The starting design is a 77-residue minibinder whose two long helices, joined by a short loop, lie side by side against a DUF2750 domain-containing protein from Alteromonadaceae. The target sequence used here may be only one domain of that protein.

Target sequence: MATAIPTDVETLIENIRIEQFWWDGVQIKIPFHCVYACIPNPVADEWKLINGVKVPLIRVDKYLIPLWDPFHQNMSEMPKLAVVISHHKGNQFGLFAYPADHIDEHIMLSYDEWFETQSSFQ

Starting design: NRLERELREALEELNRRREEWERAVRRFRRERREAEERGEEVPEREVERLLRAYTRLNYAIADYVLARVALEAARRQ

Modelled complex:
């Protein structure tokens, strides 16, 4: 008997798990489903100039992905953490990474709660 | 402004995925209830449909958050 699927699915229906991390005073809250990996002490395999900004590329599995500063500034040193984020657009899988100083404890919200917090920011 | 336009587009996409998710949840609960009335498990196909809508919504949430962060970062400059 598949005992967990209906129960686990109802938890998915009711709640979204949000991962929270900080970089340079900015907190970013991303659904856990979108976090591919967290890499401590990331090492740049390459550096690439993109729109005048030096962007380190880090290796994650078979992928070489950019570590994007949300302020689009040159990074003087590598961050303590890289949070690797996955996304799909038009069935195209993609990875990129955000730098982080640390990761806070996750939170659980209902979808209604999450949407209510977004309307207050408008 | 490009960043403001991108944020609006991300919010529009988010709202579309929210509506899709709500429909997917109603369909799933209906299908599960009907299967239970027959003494059966909900079809795996219905679980997969729900999970696709879930995935699309979570990615839309992330895209919106990142668009908002980009706009806030630009306004600090």
């Amino acid at each position: 008997m598949a005992t967990a699927i209906p129960t686990d699915v109802e938890t998915l229906i009711e709640n979204i798990r949000i991962e929270q991390f900080w970089w340079d005073g900015v907190q970013i809250k991303i659904p856990f489903h979108c976090v591919y990996a967290c890499i401590p002490n990331p090492v740049a395999d390459e550096w690439k100039l993109i729109n005048g900004v030096k962007v380190p590329l880090i290796r994650v599995d078979k992928y070489l992905i950019p570590l994007w500063d949300p302020f689009h500034q040159n990074m003087s040193e590598m961050p303590k953490l890289a949070v690797v984020i996955s996304h799909h657009k038009g069935n195209q899988f993609g990875l990129f990474a955000y730098p982080a100083d640390h990761i806070d404890e996750h939170i659980m919200l209902s979808y209604d709660e999450w949407f209510e917090t977004q309307s207050s920011f408008q | 402004n490009r960043l403001e336009r991108e944020l609006r587009e991300a919010l529009e996409e988010l709202n579309r995925r929210r509506e899709e998710w709500e429909r997917a949840v109603r369909r799933f609960r209906r299908e599960r209830r009907e299967a239970e009335e027959r003494g059966e498990e909900v079809p795996e196909r219905e679980v997969e449909r729900l999970l696709r809508a879930y995935t699309r919504l979570n990615y839309a949430i992330a895209d919106y958050v990142l668009a908002r962060v980009a706009l806030e970062a630009a306004r600090r400059q």

Helix 1 of the binder sits over a mixed patch of the target. Its L14, W21, V25 and F28 lie against the target's hydrophobic and aromatic side chains, among them I13, W114 and F115. Its R18 forms a salt bridge with target D112, while R29 and R32 pair with target E10, and R29 also with target E14. Helix 2 crosses a greasier surface. Its Y54, N58, Y59, I61, A62, V65, L66 and V69 follow target residues I28, I30, P31, H33 and C34, and its far end comes close to target F71 and F121.

Both the structures and the outcomes below are computed, not measured, so every statement about affinity is a prediction. Each variant is compared with the best design so far, which at first is the starting design.

## Variant 1: L66Q and R76S

Two replacements on helix 2 come together. L66 lies against target I30, F96 and Y98, a wholly hydrophobic and aromatic neighbourhood. R76, near the end of the helix, rests on target F71. Glutamine puts a polar amide at the first position, and serine leaves only a short hydroxyl side chain at the second.

The pair is expected to reduce affinity, so the starting design remains the best so far. Q66 keeps only target F96, and S76 hardly reaches F71. A likely reason is that a polar side chain is a poor match for the greasy surface that L66 covers, but the two replacements are not separated, so neither can be blamed alone.

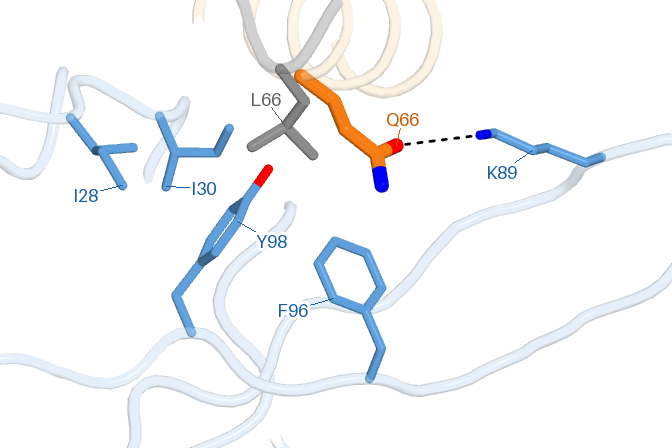
Close-up of L66Q with target residues I28, I30, K89, F96 and Y98; the old side chain is gray, the new one orange and the target's residues blue. Only one of the repeated predictions is pictured each time, with dashes for its possible hydrogen bonds; the description keeps to bonds found in a majority of the models.

## Variant 2: V65I

V65, in the middle of helix 2, touches target I30. Isoleucine keeps the branched, hydrophobic character and adds one carbon.

Affinity is expected to fall with this replacement, and the starting design is kept. I65 still meets target I30 and also reaches target W114, so it gains a contact and loses none. The contacts therefore don't explain the result. It is a reminder that more contact in a model need not mean a better predicted binder.

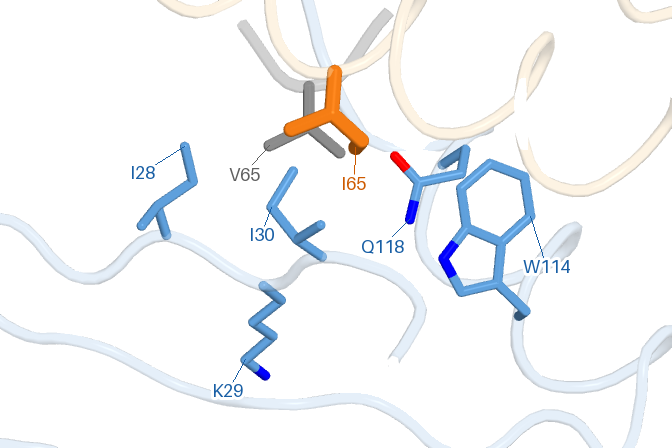
Close-up of V65I with target residues I28, K29, I30, W114 and Q118 drawn.

## Variant 3: Y54Q and I61L

Y54, near the start of helix 2, lies against target L12 and H33. I61, two turns further on, touches target P31 and W114. The first replacement trades an aromatic ring for a flexible amide, and the second only moves a branch point in a hydrophobic side chain.

Together they are expected to reduce affinity, and the best design so far is unchanged. The side chain of Q54 hydrogen-bonds to the backbone of target L12 and leans on target Y111, but it no longer rests on H33. L61 keeps both of its old partners and adds Y111. Losing the aromatic ring at 54 may matter, though this pair can't show which replacement is responsible.

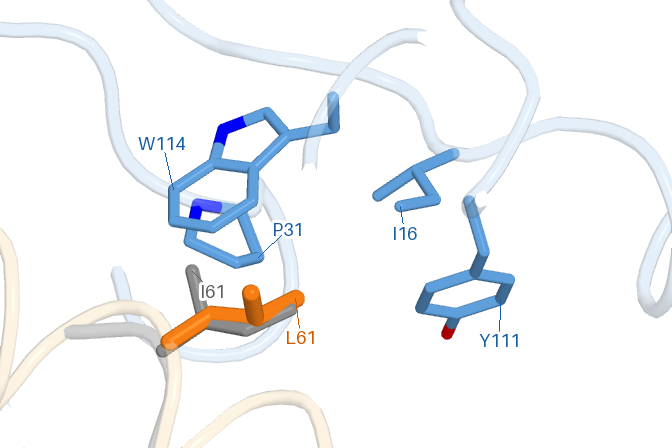
Close-up of I61L with target residues I16, P31, Y111 and W114 drawn.

## Variant 4: R18S

R18, one turn after L14 on helix 1, does two jobs: its charge pairs with target D112, and the rest of its side chain lies along target F115. Serine is short, polar and uncharged.

This variant is expected to reduce affinity and is not carried forward. S18 has no salt bridge and only grazes F115. The likely reason is simple: serine is too small to replace the hydrophobic contact and has no charge to offer D112.

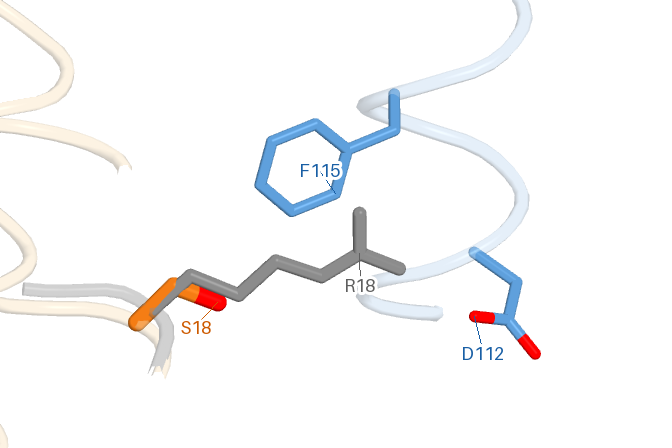
Close-up of R18S with target residues D112 and F115 drawn.

## Variant 5: R32Y

R32, toward the end of helix 1, forms a salt bridge with target E10. Tyrosine gives up the positive charge for an aromatic ring with a hydroxyl group.

No real change in affinity is expected, and the starting design stays in place. Y32 turns to a different part of the target: its side chain hydrogen-bonds to the backbone of A4 and lies against A4, I5 and P6. Nearby, the binder's E36 also comes up against target T3. The new contacts probably offset the lost charge pair.

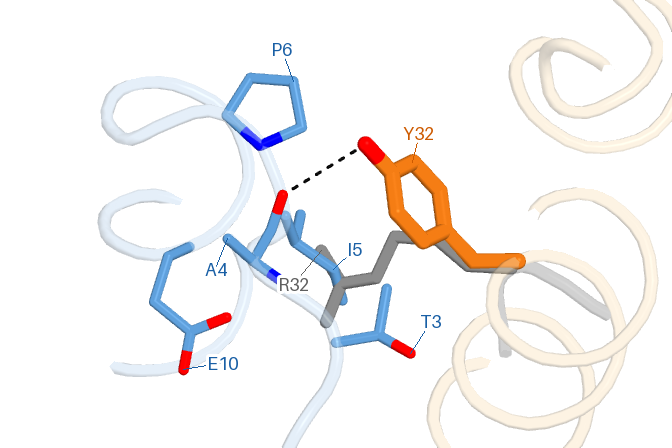
Close-up of R32Y with target residues T3, A4, I5, P6 and E10 drawn.

## Variant 6: R18P

Position 18 is changed again, still from the starting design, where arginine pairs with target D112 and lies along target F115. Proline is uncharged and rigid, and it sits here within a helix.

The replacement is expected to reduce affinity, so R18 is retained. P18 does keep contact with F115, but the salt bridge is gone. Proline also fits badly inside a helix, because its backbone nitrogen has no hydrogen to give. Either effect could contribute.

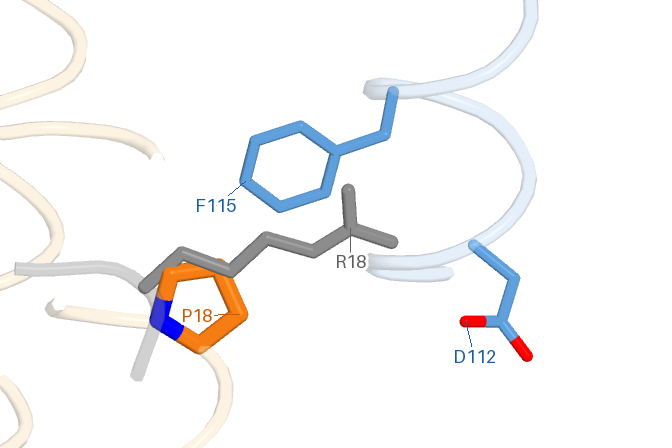
Close-up of R18P with target residues D112 and F115 drawn.

## Variant 7: N58L

N58, one turn after Y54 on helix 2, touches target P31 and H33. Leucine exchanges its polar amide for a branched hydrophobic side chain.

Affinity is expected to drop, and N58 stays in the best design so far. L58 touches the same two target residues as before. Elsewhere the binder's T55 loses a hydrogen bond to target H33, while V69 gains target Y98 and R76 gains a hydrogen bond to the backbone of target D24. With losses and gains mixed, the contacts give no clear reason.

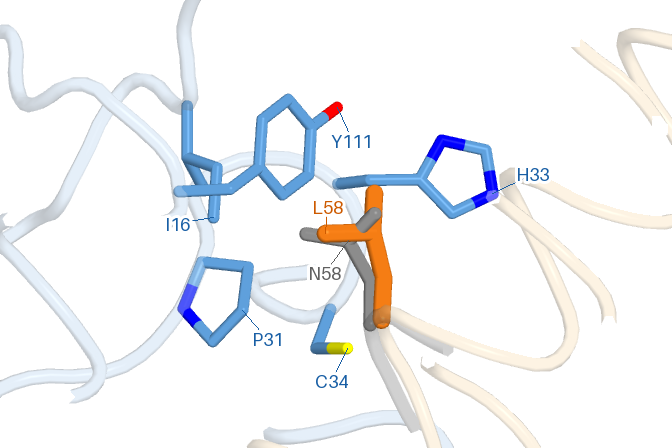
Close-up of N58L with target residues I16, P31, H33, C34 and Y111 drawn.

## Variant 8: Y64F

Y64, on helix 2, lies against target W114 and Q118. Phenylalanine keeps the aromatic ring and removes only the hydroxyl group.

Predicted affinity stays about the same, and the starting design is kept. F64 holds both W114 and Q118, and the binder's V69 additionally meets target F71. The ring probably does most of the work here, with the hydroxyl adding little.

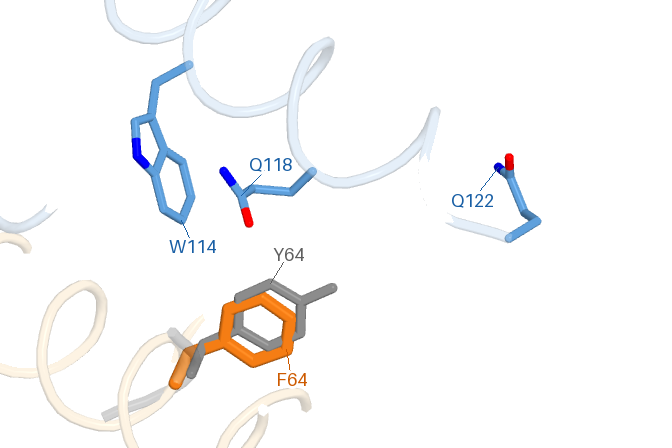
Close-up of Y64F with target residues W114, Q118 and Q122 drawn.

## Variant 9: N15Q

N15, on helix 1 beside L14, has no steady contact with the target. Glutamine has the same amide group on a side chain one carbon longer.

The expected affinity is essentially unaltered, so the best design so far does not change. Q15 finds no steady partner either. The binder's E22 now sits near target D112, a pairing of like charges, but with no visible penalty. A small polar change away from the interface would be expected to matter little.

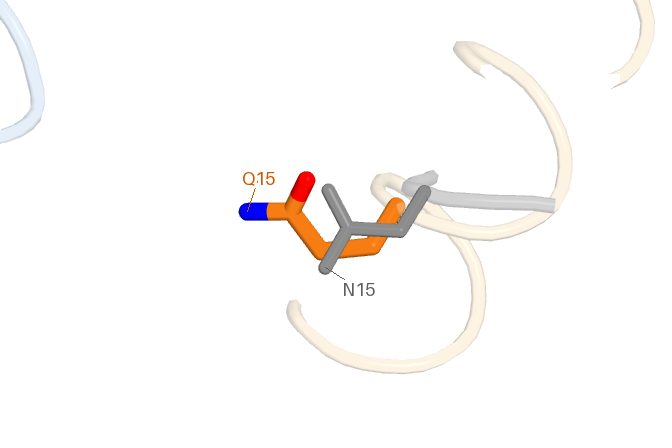
Close-up of N15Q, where no target residue is close enough to be drawn.

## Variant 10: R29L

R29, on helix 1 just after F28, forms salt bridges with target E10 and E14. Leucine removes the charge and offers a hydrophobic side chain instead.

Affinity is expected to hold steady, and the starting design is carried on. L29 makes only slight contact with target I13, so two salt bridges vanish with almost nothing in their place. These charge pairs probably contribute little overall, perhaps because charged groups must give up water to form them.

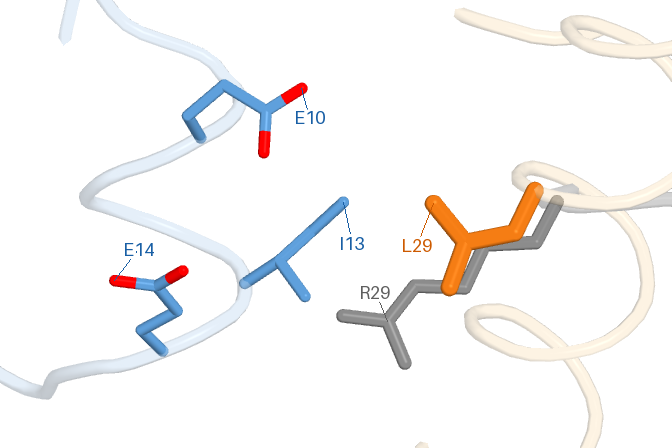
Close-up of R29L with target residues E10, I13 and E14 drawn.

## Variant 11: E41A

E41 sits in the loop between the helices and makes only slight contact with target A2. Alanine removes its charge and most of its side chain.

The replacement is expected to make no clear difference to affinity, and E41 stays. A41 has no steady contact with the target. Since so little was touching before, there was little to lose.

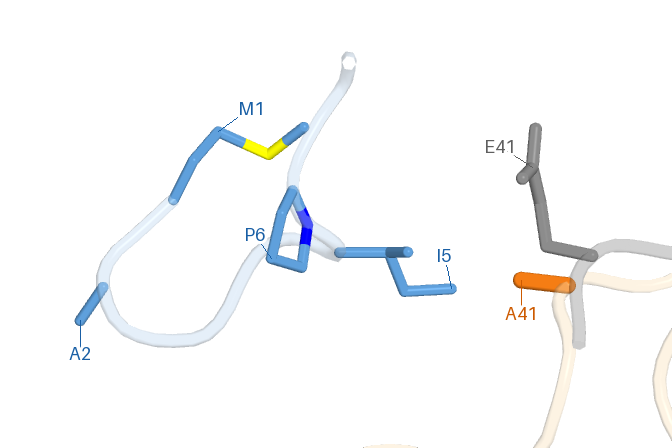
Close-up of E41A with target residues M1, A2, I5 and P6 drawn.

## Variant 12: L14F

L14, near the start of helix 1, lies against target W114 and F115. Phenylalanine is also hydrophobic, but bulkier and aromatic.

This variant is expected to reduce affinity, and L14 is retained. F14 keeps F115 but loses W114. On helix 2, V65 moves from target I30 to W114, and L66 also leaves I30. The larger ring may not fit this spot without disturbing its neighbours.

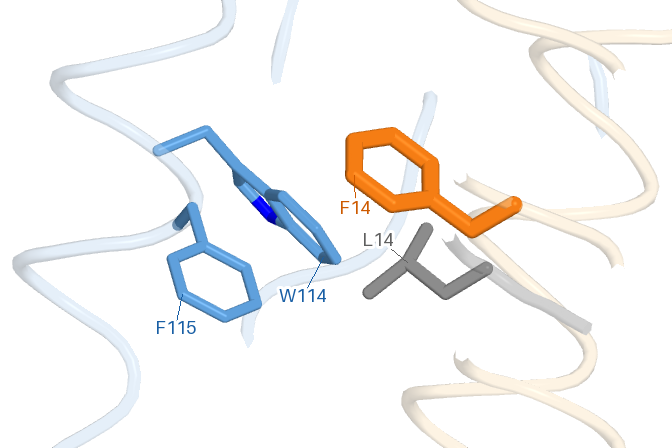
Close-up of L14F with target residues W114 and F115 drawn.

## Variant 13: Y54T and Y64T

Two tyrosines on helix 2 are replaced at once. Y54 lies against target L12 and H33, and Y64 against target W114 and Q118. Threonine is much smaller and has no aromatic ring.

The double replacement is expected to reduce affinity, leaving the starting design as the best so far. T54 makes only slight contact with target Y111, and T64 has no steady partner. Losing two broad aromatic surfaces is the likely reason, but the share of each position remains unknown.

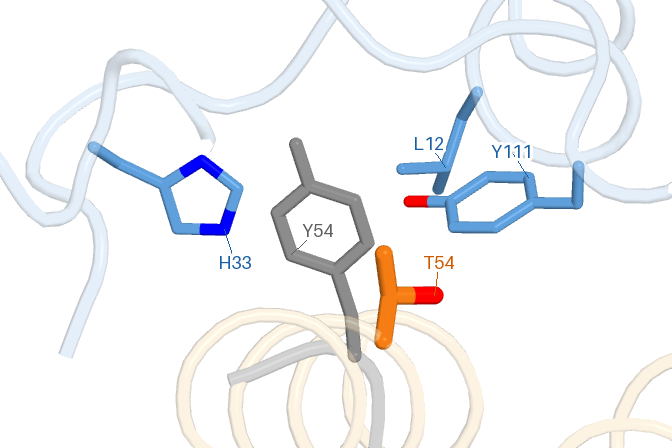
Close-up of Y54T with target residues L12, H33 and Y111 drawn.

## Variant 14: V69A

V69, one turn after V65 on helix 2, lies against target I28. Alanine is still nonpolar but has a much smaller side chain.

Affinity is expected to decrease, and V69 is kept. A69 makes only slight contact with target I28 and Y98. The likely cause is lost hydrophobic contact. The binder's E22 again comes near target D112, but the same shift accompanies N15Q without a predicted cost.

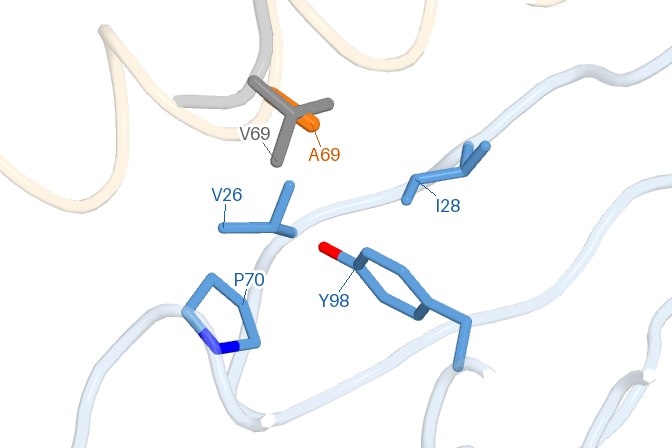
Close-up of V69A with target residues V26, I28, P70 and Y98 drawn.

## Variant 15: Y59S and R68F

Y59, on helix 2, lies against target C34, S86, H87 and H88 and hydrogen-bonds to S86. R68, further along, hydrogen-bonds to target Q118 and rests on target F121. Serine removes the ring at 59, and phenylalanine removes the charge at 68.

Together these replacements are expected to reduce affinity by a large margin, and neither is carried forward. S59 keeps contact with H87, and its side chain hydrogen-bonds to the backbone of H88. F68 leaves its old partners for target S120. The loss of tyrosine's wide contact area probably weighs heavily, but the pair does not isolate it from the change at 68.

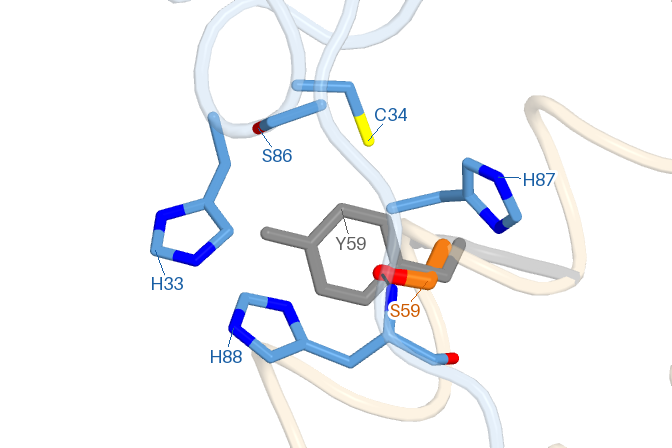
Close-up of Y59S with target residues H33, C34, S86, H87 and H88 drawn.

## Variant 16: E41N

The loop position E41, with its slight contact to target A2, is changed again. Asparagine is polar but uncharged.

Little or no shift in affinity is expected, and the starting design remains in place. N41 has no steady contact with the target. As with alanine, the likely reason is that this position has little part in binding.

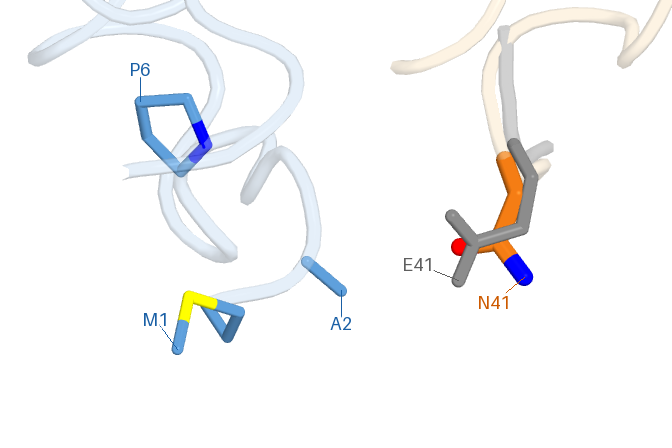
Close-up of E41N with target residues M1, A2 and P6 drawn.

## Variant 17: V47A and A62L

V47, near the start of helix 2, has no steady contact with the target. A62, in the middle of the same helix, touches target I30 and C34. One replacement shortens a hydrophobic side chain, and the other lengthens one.

The pair is expected to enhance affinity, and both replacements are carried forward into a new best design so far. L62 keeps I30 and C34 and also reaches target I85 and H87, while A47 now touches target I5. Y59 gains a hydrogen bond to target H88, and L66 loses I30. The wider hydrophobic contact of L62 is a plausible source of the gain, though neither replacement is tried alone.

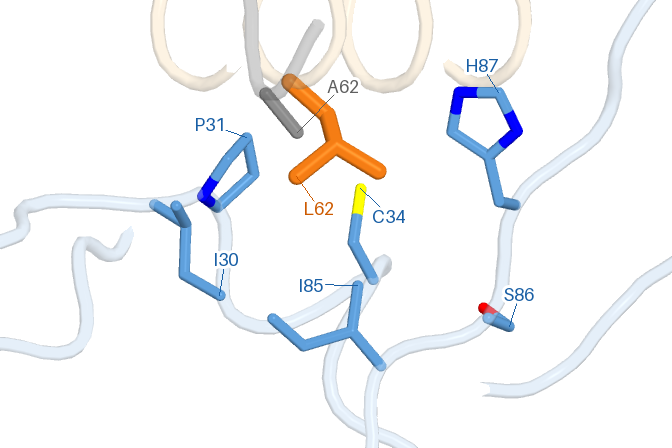
Close-up of A62L with target residues I30, P31, C34, I85, S86 and H87 drawn.

## Variant 18: R18I and Q77M

This variant builds on the design with A47 and L62. R18 still pairs with target D112 and lies along target F115. Q77, the binder's last residue, makes only slight contact with target F71 and Q73. Isoleucine and methionine are both uncharged and hydrophobic.

Affinity is expected to stay about level, so the design with A47 and L62 remains the best so far. I18 loses the salt bridge but keeps F115, and M77 has no steady partner. Hydrophobic contact with F115 may make up for the missing charge pair, although Q77M changes at the same time.

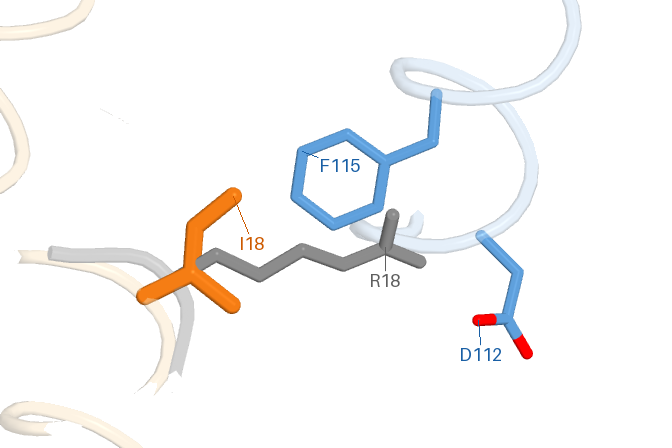
Close-up of R18I with target residues D112 and F115 drawn.

## Variant 19: N58M

Position 58 is changed once more, now with A47 and L62 present. N58 touches target P31 and H33. Methionine is hydrophobic, long and unbranched near the helix.

This replacement is expected to enhance affinity, and M58 joins A47 and L62 in the best design so far. M58 keeps P31 and H33 and adds target I16, while Y59 loses its hydrogen bond to H88. The longer, flexible side chain probably helps by reaching I16, a contact that L58 does not make. The two variants start from different designs, however, so the comparison is not exact.

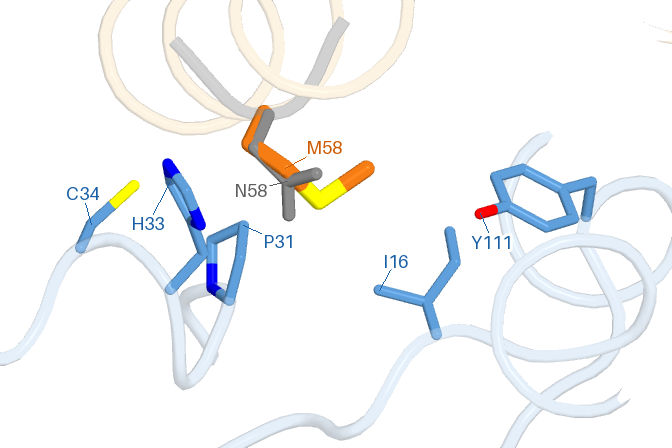
Close-up of N58M with target residues I16, P31, H33, C34 and Y111 drawn.

## The final design

The overall best design carries V47A, A62L and N58M, and its predicted affinity is far better than that of the starting design.

Final design: NRLERELREALEELNRRREEWERAVRRFRRERREAEERGEEVPEREAERLLRAYTRLMYAILDYVLARVALEAARRQ

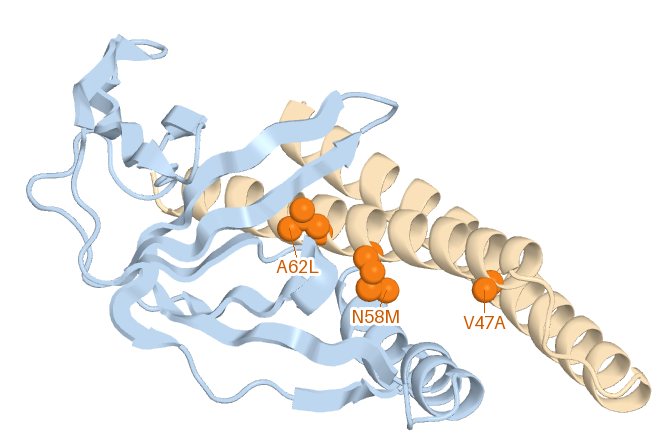
The whole final complex, with the target in pale blue, the binder in pale orange and the side chains that differ from the start as orange spheres.

## What this target wants from a binder

The predictions favor a helix 2 that covers the target's hydrophobic strand surface with side chains of the right shape, not simply the largest ones. Position 62 appears to suit leucine, which spans I30, C34, I85 and H87, although its gain arrives together with V47A. Position 58 favors methionine, which reaches I16, while leucine there is predicted to be worse in the earlier design. Position 69 needs more bulk than alanine, and valine serves it well. At 65, valine is favored over the slightly larger isoleucine, for reasons the contacts leave open.

Aromatic side chains also seem to matter on this helix. At 64, phenylalanine does as well as tyrosine, so the ring appears more important than the hydroxyl. Keeping tyrosine at 54 and 59 is the cautious choice, since every variant that removes either one is predicted to be worse, but always alongside a second replacement. The same doubt applies to L66, where a polar glutamine looks unsuitable.

On helix 1, leucine at 14 is favored over phenylalanine beside W114 and F115. Position 18 needs a side chain that stays against F115 and suits a helix: arginine works, isoleucine appears to be tolerated, and serine and proline are best avoided. W21, V25 and F28 also line the interface, but they are never changed, so their importance is untested.

Salt bridges deserve less faith than they often get. Those from R29 and R32 to the target's acidic residues can each be lost without a predicted cost. Positions 15 and 41 tolerate the changes tried and offer little leverage. The predictions favor spending effort on hydrophobic and aromatic contact along helix 2, and avoiding small or polar replacements where the target's surface is greasy.